Engineer: A tyrosine on a helix near the N terminus stands out at this site on a thioredoxin-like fold domain-containing protein from a marine sediment metagenome. The binder is a nanobody.

Target sequence: MAIQEKFDECYSIEDNQKALACLKEMVKHSSGSCRPKLVLLTQKNCVPCSEEKTLRKPDIASGVIQEVNIDSSEGLEIIAKNGIDNVPALLFLDCNNNLINPSV

Starting nanobody: EVQLVESGGGLVQPGGSLRLSCVGSGRTSKISYMGWYRQAPGQEPEFLARISEFGTITYADSVKGRFTISRDLAKSTVYLQMDYLKPEDTAVYYCNAAGFFTAGGAWGQGTQVTVSS

The predicted pose of the binder on its target:
């Protein structure tokens, strides 16, 4: 099943914690040269970022969620490509750091 | 996607109270949190409070004990009750919402709060 179709199935789940669990499983079981990823964008001296990192700590430790600082080269790329204007942000990206948006 | 409209700002004397409202519309089912920031002229925006879809509340230390965030999920509305207002609380207050798994954060247009005798 294509990455977009799998994302749309997970995203359609109304319970957002179950939707996130669905996407986490997709990331864990993905393979190949171009794999999707979950990214938590953060910045320094950001109270809500610190709390989001604490909430997601097991997922960050396992690598299923990648923490990316907005000042890093990857963080700057993600912001520029996708027009991110708020942190913390939990994003589902393709391997080129493009945000995967719901189809409908 | 999500549009936000603030209301409730105005002029109040020191020690007074105001209640701000922020109504969300559009694709609100994927909102992960809503919250409040403020910005005084020549200063960086300051985080005040947020509430997650599960009701988890975070306050900045500068307003803890004086400001209370609450919500009405059925109306996609968040409130900021501001008590014991001081002149240094004078600023434009902005509502903010962030969504799960989308670039689409949203910001309201802002509402002015002025605390002056």
């Amino acid at each position: 099943m294509a990455i977009q179709e799998k994302f749309d199935e997970c995203y359609s789940i109304e319970d957002n914690q179950k939707a996130l669990a669905c996407l986490k499983e997709m990331v864990k079981h993905s393979s190949g040269s171009c794999r999707p990823k979950l990214v938590l964008l953060t910045q320094k001296n950001c109270v809500p970022c610190s709390e989001e990192k604490t909430l997601r700590k097991p997922d960050i430790a396992s690598g299923v969620i990648q923490e990316v600082n907005i000042d890093s080269s990857e963080g700057l790329e993600i912001i520029a490509k996708n027009g991110i204007d708020n942190v913390p942000a939990l994003l589902f990206l393709d391997c080129n750091n493009n945000l995967i948006n719901p189809s409908v | 996607e999500v549009q936000l409209v603030e209301s409730g700002g105005g002029l109040v004397q020191p020690g007074g109270s105001l209640r701000l409202s922020c109504v969300g519309s559009g694709r609100t089912s994927k909102i992960s949190y809503m919250g409040w920031y403020r910005q005084a002229p020549g200063q960086e925006p300051e985080f005040l409070a947020r509430i997650s879809e599960f009701g988890t509340i975070t306050y900045a230390d500068s307003v803890k004990g004086r400001f209370t965030i609450s919500r009405d999920l059925a109306k996609s509305t968040v409130y900021l009750q501001m008590d014991y207002l001081k002149p240094e609380d004078t600023a434009v207050y902005y509502c903010n919402a962030a969504g799960f798994f989308t670039a689409g954060g949203a910001w309201g247009q802002g509402t002015q709060v002025t605390v002056s005798s």

Analyst: That is target Y11, with each chain numbered sequentially rather than by an antibody scheme. The structures and binding effects are all predictions, not measurements, and may be mistaken.

Engineer: What does E to T at position 53, in the binder's CDR2, do?

Analyst: That design is less likely to bind, by the model, so the starting sequence remains the incumbent. Binder E53 rests against target N16 and hydrogen-bonds to it. Threonine may be too short to do the same, but its placement is too uncertain to tell.

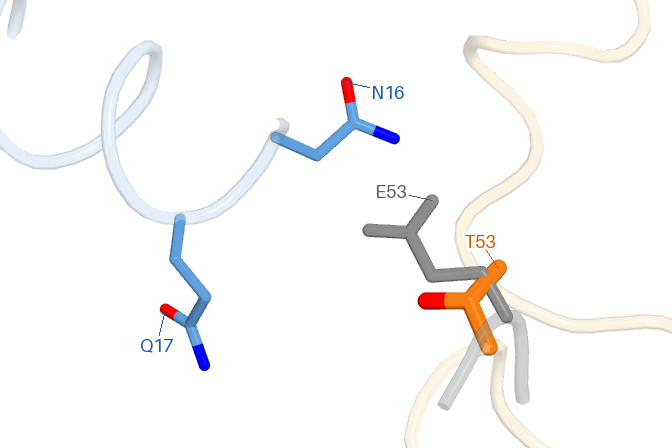
E to T at position 53 near target N16 and Q17, with the old side chain gray, the new one orange and target residues blue. The close-ups each come from a single predicted structure, whose polar contacts are dashed; the description keeps to bonds found in a majority of the models.

Engineer: And R to Y at position 50, also in CDR2?

Analyst: By the model, this one is more likely to bind, and it becomes the incumbent. The arginine lies against target P48 and forms a salt bridge with target E52. Tyrosine keeps the P48 contact, adds packing on target E51 and hydrogen-bonds to E52. Nearby, binder Y33 gains contacts with target E52 and the V87 backbone, while binder E53 leaves target N16 for a salt bridge with target R56. A ring with a polar tip seems to suit this helix better than a flexible positive charge.

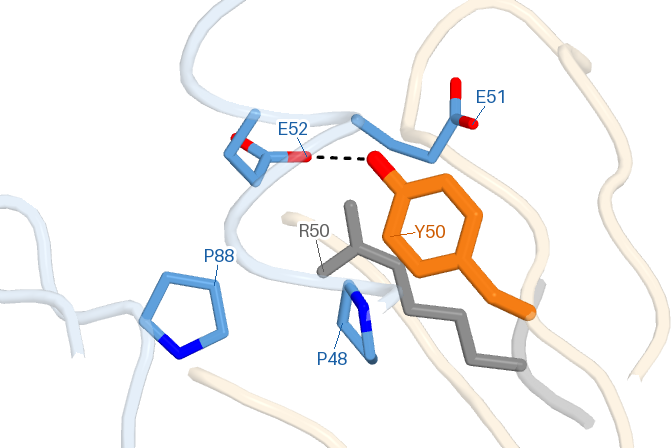
R to Y at position 50, with target P48, E51, E52 and P88.

Engineer: How about Y to F at position 50?

Analyst: The model makes that less likely to bind, so tyrosine stays. Phenylalanine still covers target P48 and E51 but cannot hydrogen-bond to target E52. Binder Y33 also loses its packing on E52, and binder E53 its salt bridge. Since only the hydroxyl is removed, its bond probably matters.

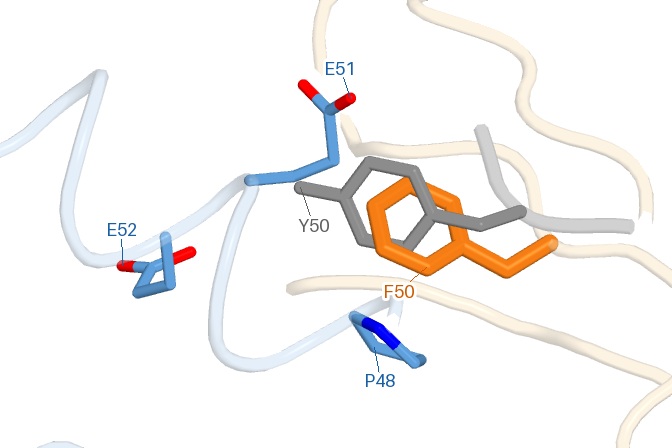
Y to F at position 50, with target P48, E51 and E52.

Engineer: In CDR3, what comes of G to Y at position 105?

Analyst: The design is predicted to be less likely to bind than the incumbent. Glycine only grazes target D85 and N86, whereas tyrosine leans on N86 and hydrogen-bonds to the target P88 backbone. Binder Y37 gains a bond to N86 too. But binder Y33 loses its bond to the target V87 backbone, binder F47 comes off target V47, and the binder E53 salt bridge goes. Those losses may outweigh the gains.

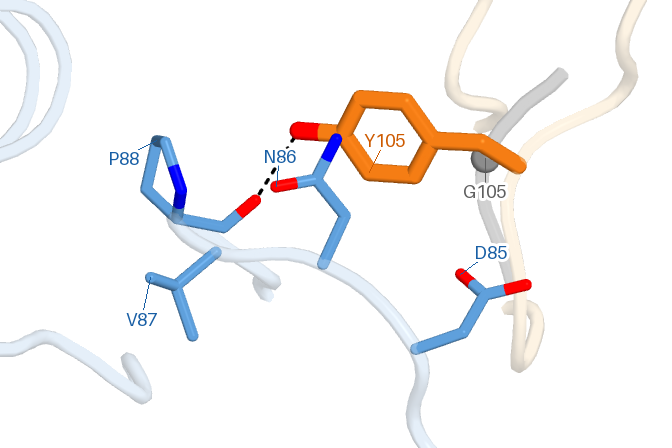
G to Y at position 105, with target D85, N86, V87 and P88.

Engineer: What about T to G at position 102, in the same loop?

Analyst: It is less likely to bind, by the model. Both residues make only glancing contact around target L90, L91 and L99. Elsewhere, despite some gains, binder Y33 loses contacts with target E52 and N86, and binder Y50 loses its hydrogen bond to E52. Glycine's flexibility may let the loop shift and unsettle its neighbors.

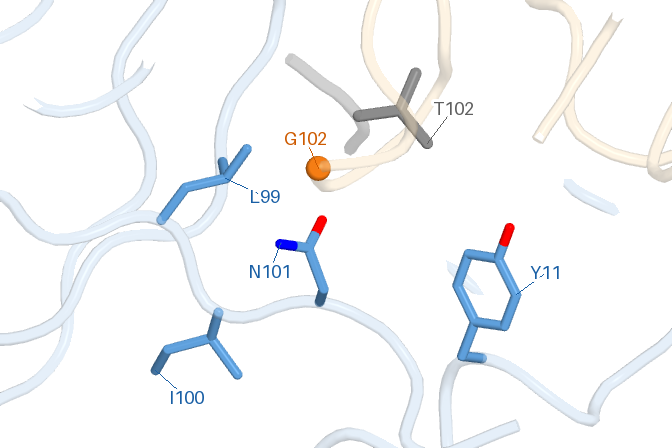
T to G at position 102, with target Y11, L99, I100 and N101.

Engineer: And G to W at position 105?

Analyst: The model rates it less likely to bind. Where glycine hardly meets the target, tryptophan packs against target N86 and bonds through its backbone to target D85. Binder Y33, however, trades its hydrogen bonds to target N86 and the V87 backbone for one to target E52, perhaps because the large ring crowds that patch.

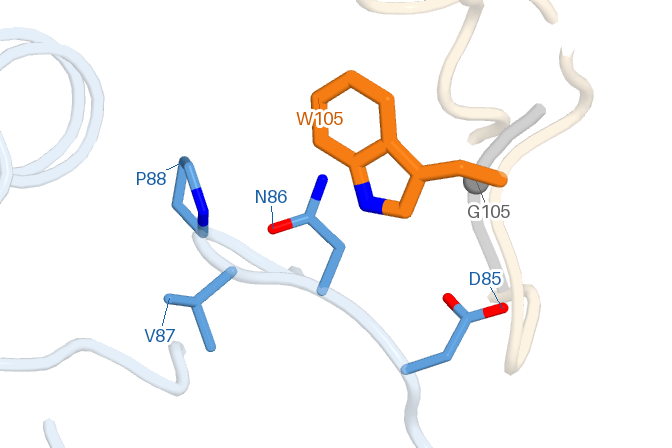
G to W at position 105, with target D85, N86, V87 and P88.

Engineer: How does G to N at position 105 compare with the incumbent?

Analyst: It too is less likely to bind, by the model, so glycine stays. Asparagine makes the same contacts with target D85 and N86 as tryptophan, and binder Y33 again suffers. All three replacements here cost Y33 its bond to the target V87 backbone, which suggests that even a modest side chain disturbs the fit.

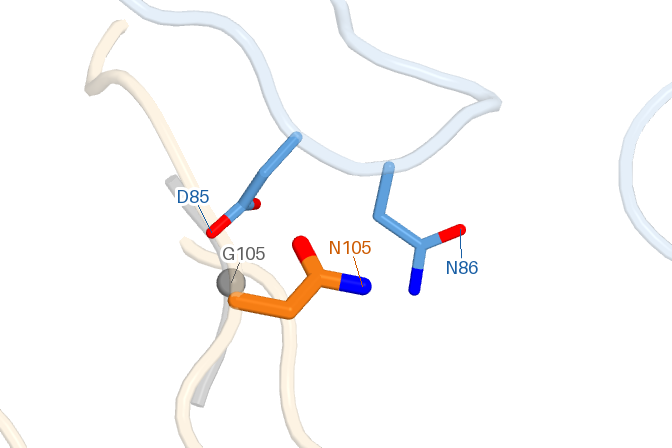
G to N at position 105, with target D85 and N86.

Engineer: Back in CDR2, what does F to V at position 54 give?

Analyst: A design more likely to bind, by the model, and a new incumbent carrying Y50 and V54. Phenylalanine lies against target Q17 and L55, while valine only brushes them. The contacts do not explain why less packing helps.

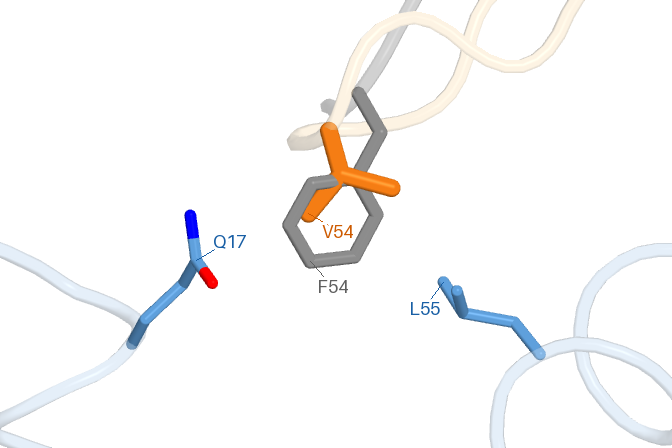
F to V at position 54, with target Q17 and L55.

Engineer: What about F to W at position 100, in CDR3?

Analyst: The model finds it about as likely to bind, and the incumbent stands. Both rings contact target N16 and L90, and tryptophan also reaches target L20 and R56. Meanwhile binder E53 comes close to target E52, and repulsion between the acids may offset the extra packing.

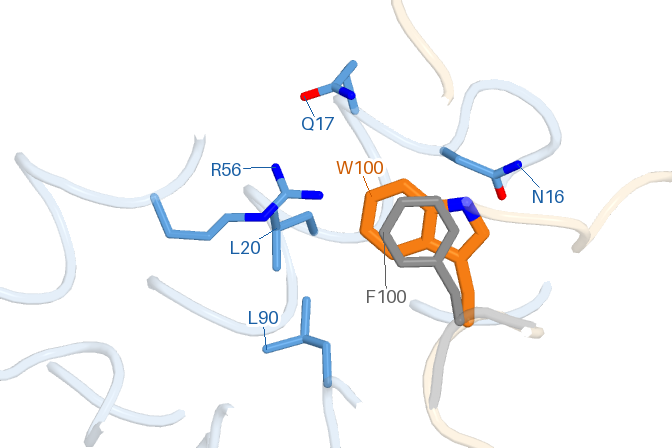
F to W at position 100, with target N16, Q17, L20, R56 and L90.

Engineer: And G to R at position 104, further along CDR3?

Analyst: This design is more likely to bind, by the model, so R104 joins Y50 and V54 in the incumbent. Glycine scarcely touches target D85 and N86, but arginine lies along D85 and forms a salt bridge with it. Next door, binder A103 gains packing on target I84 and a backbone-to-backbone hydrogen bond with D85. The charge pair plausibly draws the two loops together.

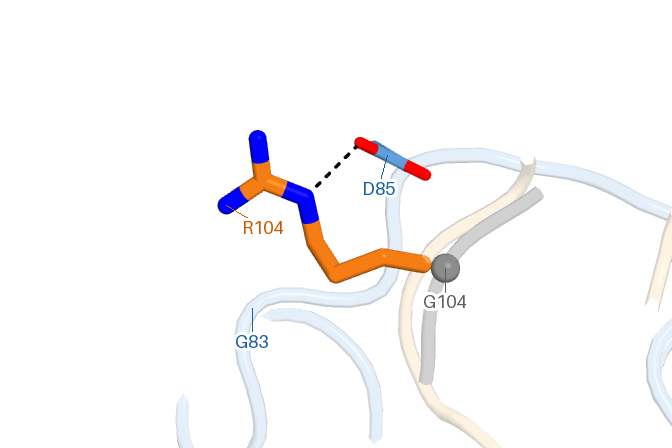
G to R at position 104, with target G83 and D85.

Engineer: What happens with T to R at position 56, in CDR2?

Analyst: It is about as likely to bind in the model, so threonine stays. Arginine turns a faint contact with target E51 into a salt bridge. The cost of ordering a long side chain and stripping water from the charges may cancel the benefit.

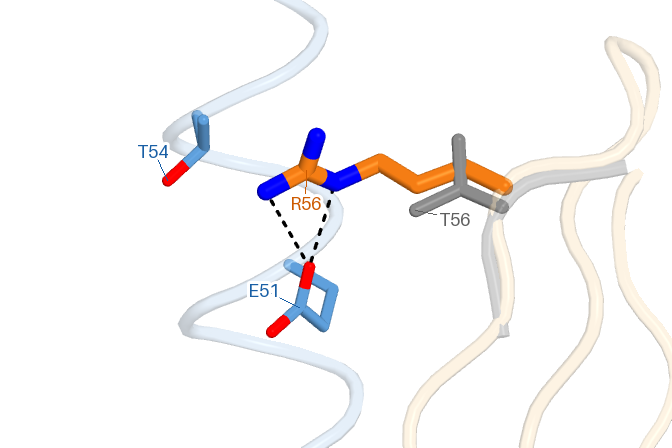
T to R at position 56, with target E51 and T54.

Engineer: How about T to P at position 102?

Analyst: By the model, that design is far less likely to bind. Threonine skims target L90, L91 and L99, and proline skims target L99 and N101. Beyond that, binder Y33 and Y50 lose packing on target E52, and binder F100 on target L90. Proline restricts the backbone and glycine frees it, yet both do worse, so threonine probably supports a particular CDR3 shape.

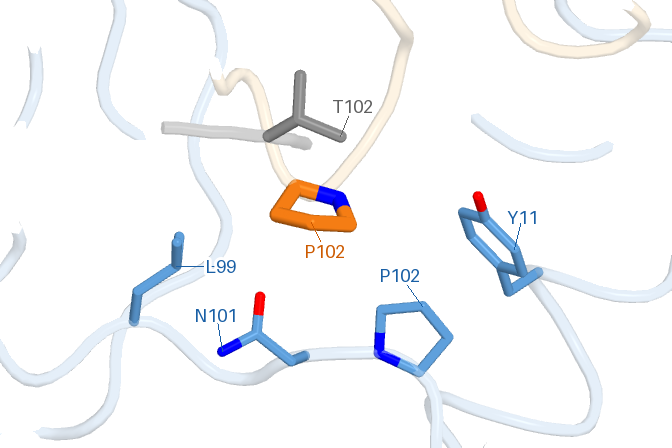
T to P at position 102, with target Y11, L99, N101 and P102.

Engineer: In CDR1, what does R to Y at position 27 do?

Analyst: The modelled likelihood of binding is about unchanged, and the incumbent keeps arginine. Its hydrogen bond to target Y11 disappears and tyrosine finds no lasting contact, so that bond appears dispensable.

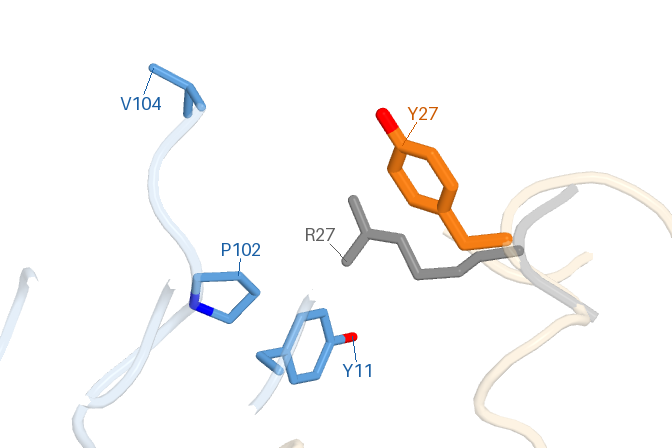
R to Y at position 27, with target Y11, P102 and V104.

Engineer: And A to V at position 103, in CDR3?

Analyst: That replacement leaves the nanobody less likely to bind, by the model. Alanine sits against target I84 and pairs its backbone with that of target D85, while valine holds neither contact. Its branched side chain may be too bulky for so close an approach.

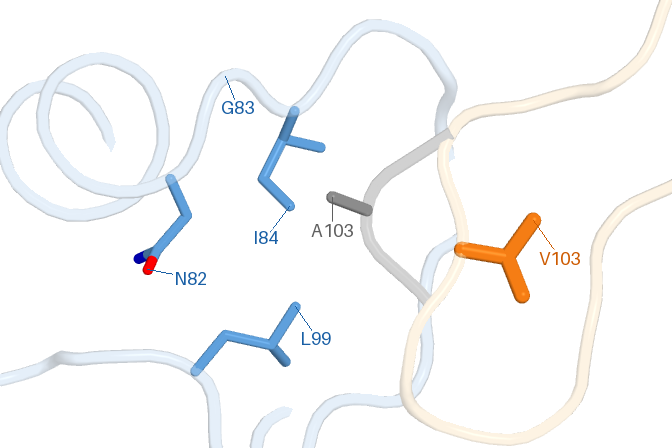
A to V at position 103, with target N82, G83, I84 and L99.

Engineer: What about K to I at position 30, in CDR1?

Analyst: The model makes it far less likely to bind. Lysine lies along target Y11 and hydrogen-bonds to target N16 and the backbones of target Y11 and I13. Isoleucine, shorter and without an amino group, only grazes Y11 and N16. A new backbone bond from binder I31 to N16 apparently cannot make up for that network.

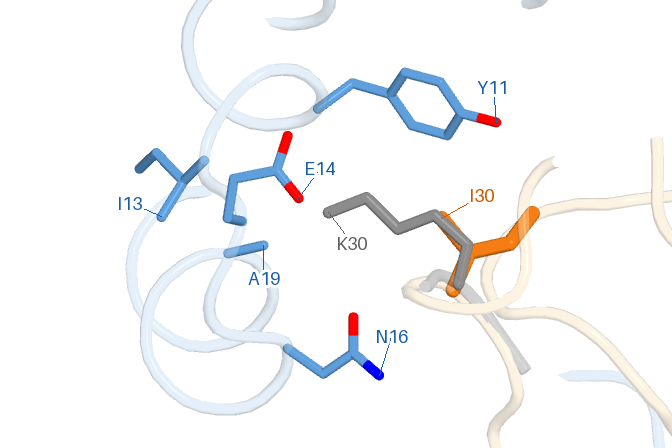
K to I at position 30, with target Y11, I13, E14, N16 and A19.

Engineer: And F to L at position 100?

Analyst: It is about as likely to bind, by the model, so phenylalanine stays. Leucine keeps the packing on target N16 and L90, and binder I31 gains a backbone bond to N16. With tryptophan also tolerated, hydrophobic bulk seems enough here, aromatic or not.

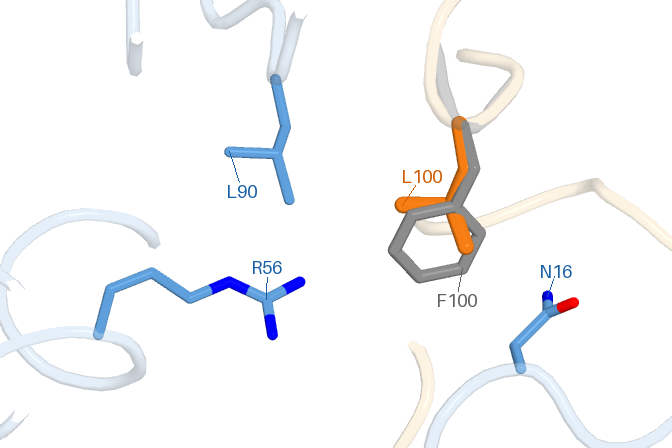
F to L at position 100, with target N16, R56 and L90.

Engineer: Which design is best overall?

Analyst: The incumbent with R to Y at position 50, F to V at position 54 and G to R at position 104. By the model, it is far more likely to bind than the start, and its interface is predicted with confidence.

Final nanobody: EVQLVESGGGLVQPGGSLRLSCVGSGRTSKISYMGWYRQAPGQEPEFLAYISEVGTITYADSVKGRFTISRDLAKSTVYLQMDYLKPEDTAVYYCNAAGFFTARGAWGQGTQVTVSS

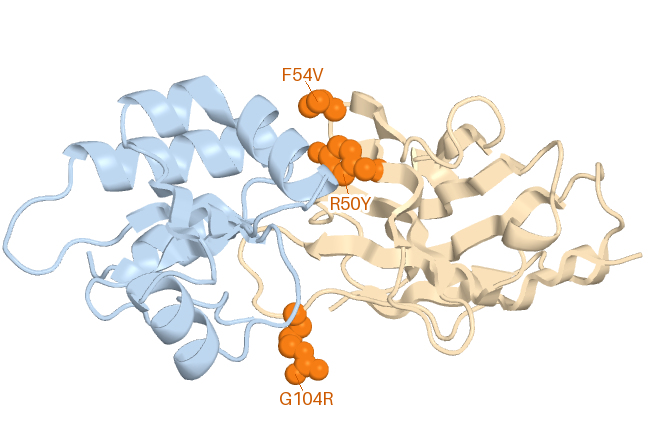
The whole final complex, with the target pale blue, the binder pale orange and the side chains that differ from the start as orange spheres.

Engineer: So what does this target want from a binder?

Analyst: The predictions favor lysine at binder position 30 to engage target Y11, I13 and N16, tyrosine at 50 to cover target P48 and E51 and bond to E52, and arginine at 104 to pair with target D85. Binder F101 sits among target F7, Y11, L20, L23, L38 and L90, and binder Y33 spans target E52 and the N86 to P88 loop. Both look central, though no replacement tests them.

Around these, the model prefers binder V54, T102, A103 and G105, and tolerates the replacements tried at 27, 56 and 100. It disfavors isoleucine at 30, phenylalanine at 50, threonine at 53, glycine or proline at 102, and added bulk at 103 or 105. Extra contacts alone do not make binding more likely in these predictions, especially when they cost binder Y33 its hold on the target loop.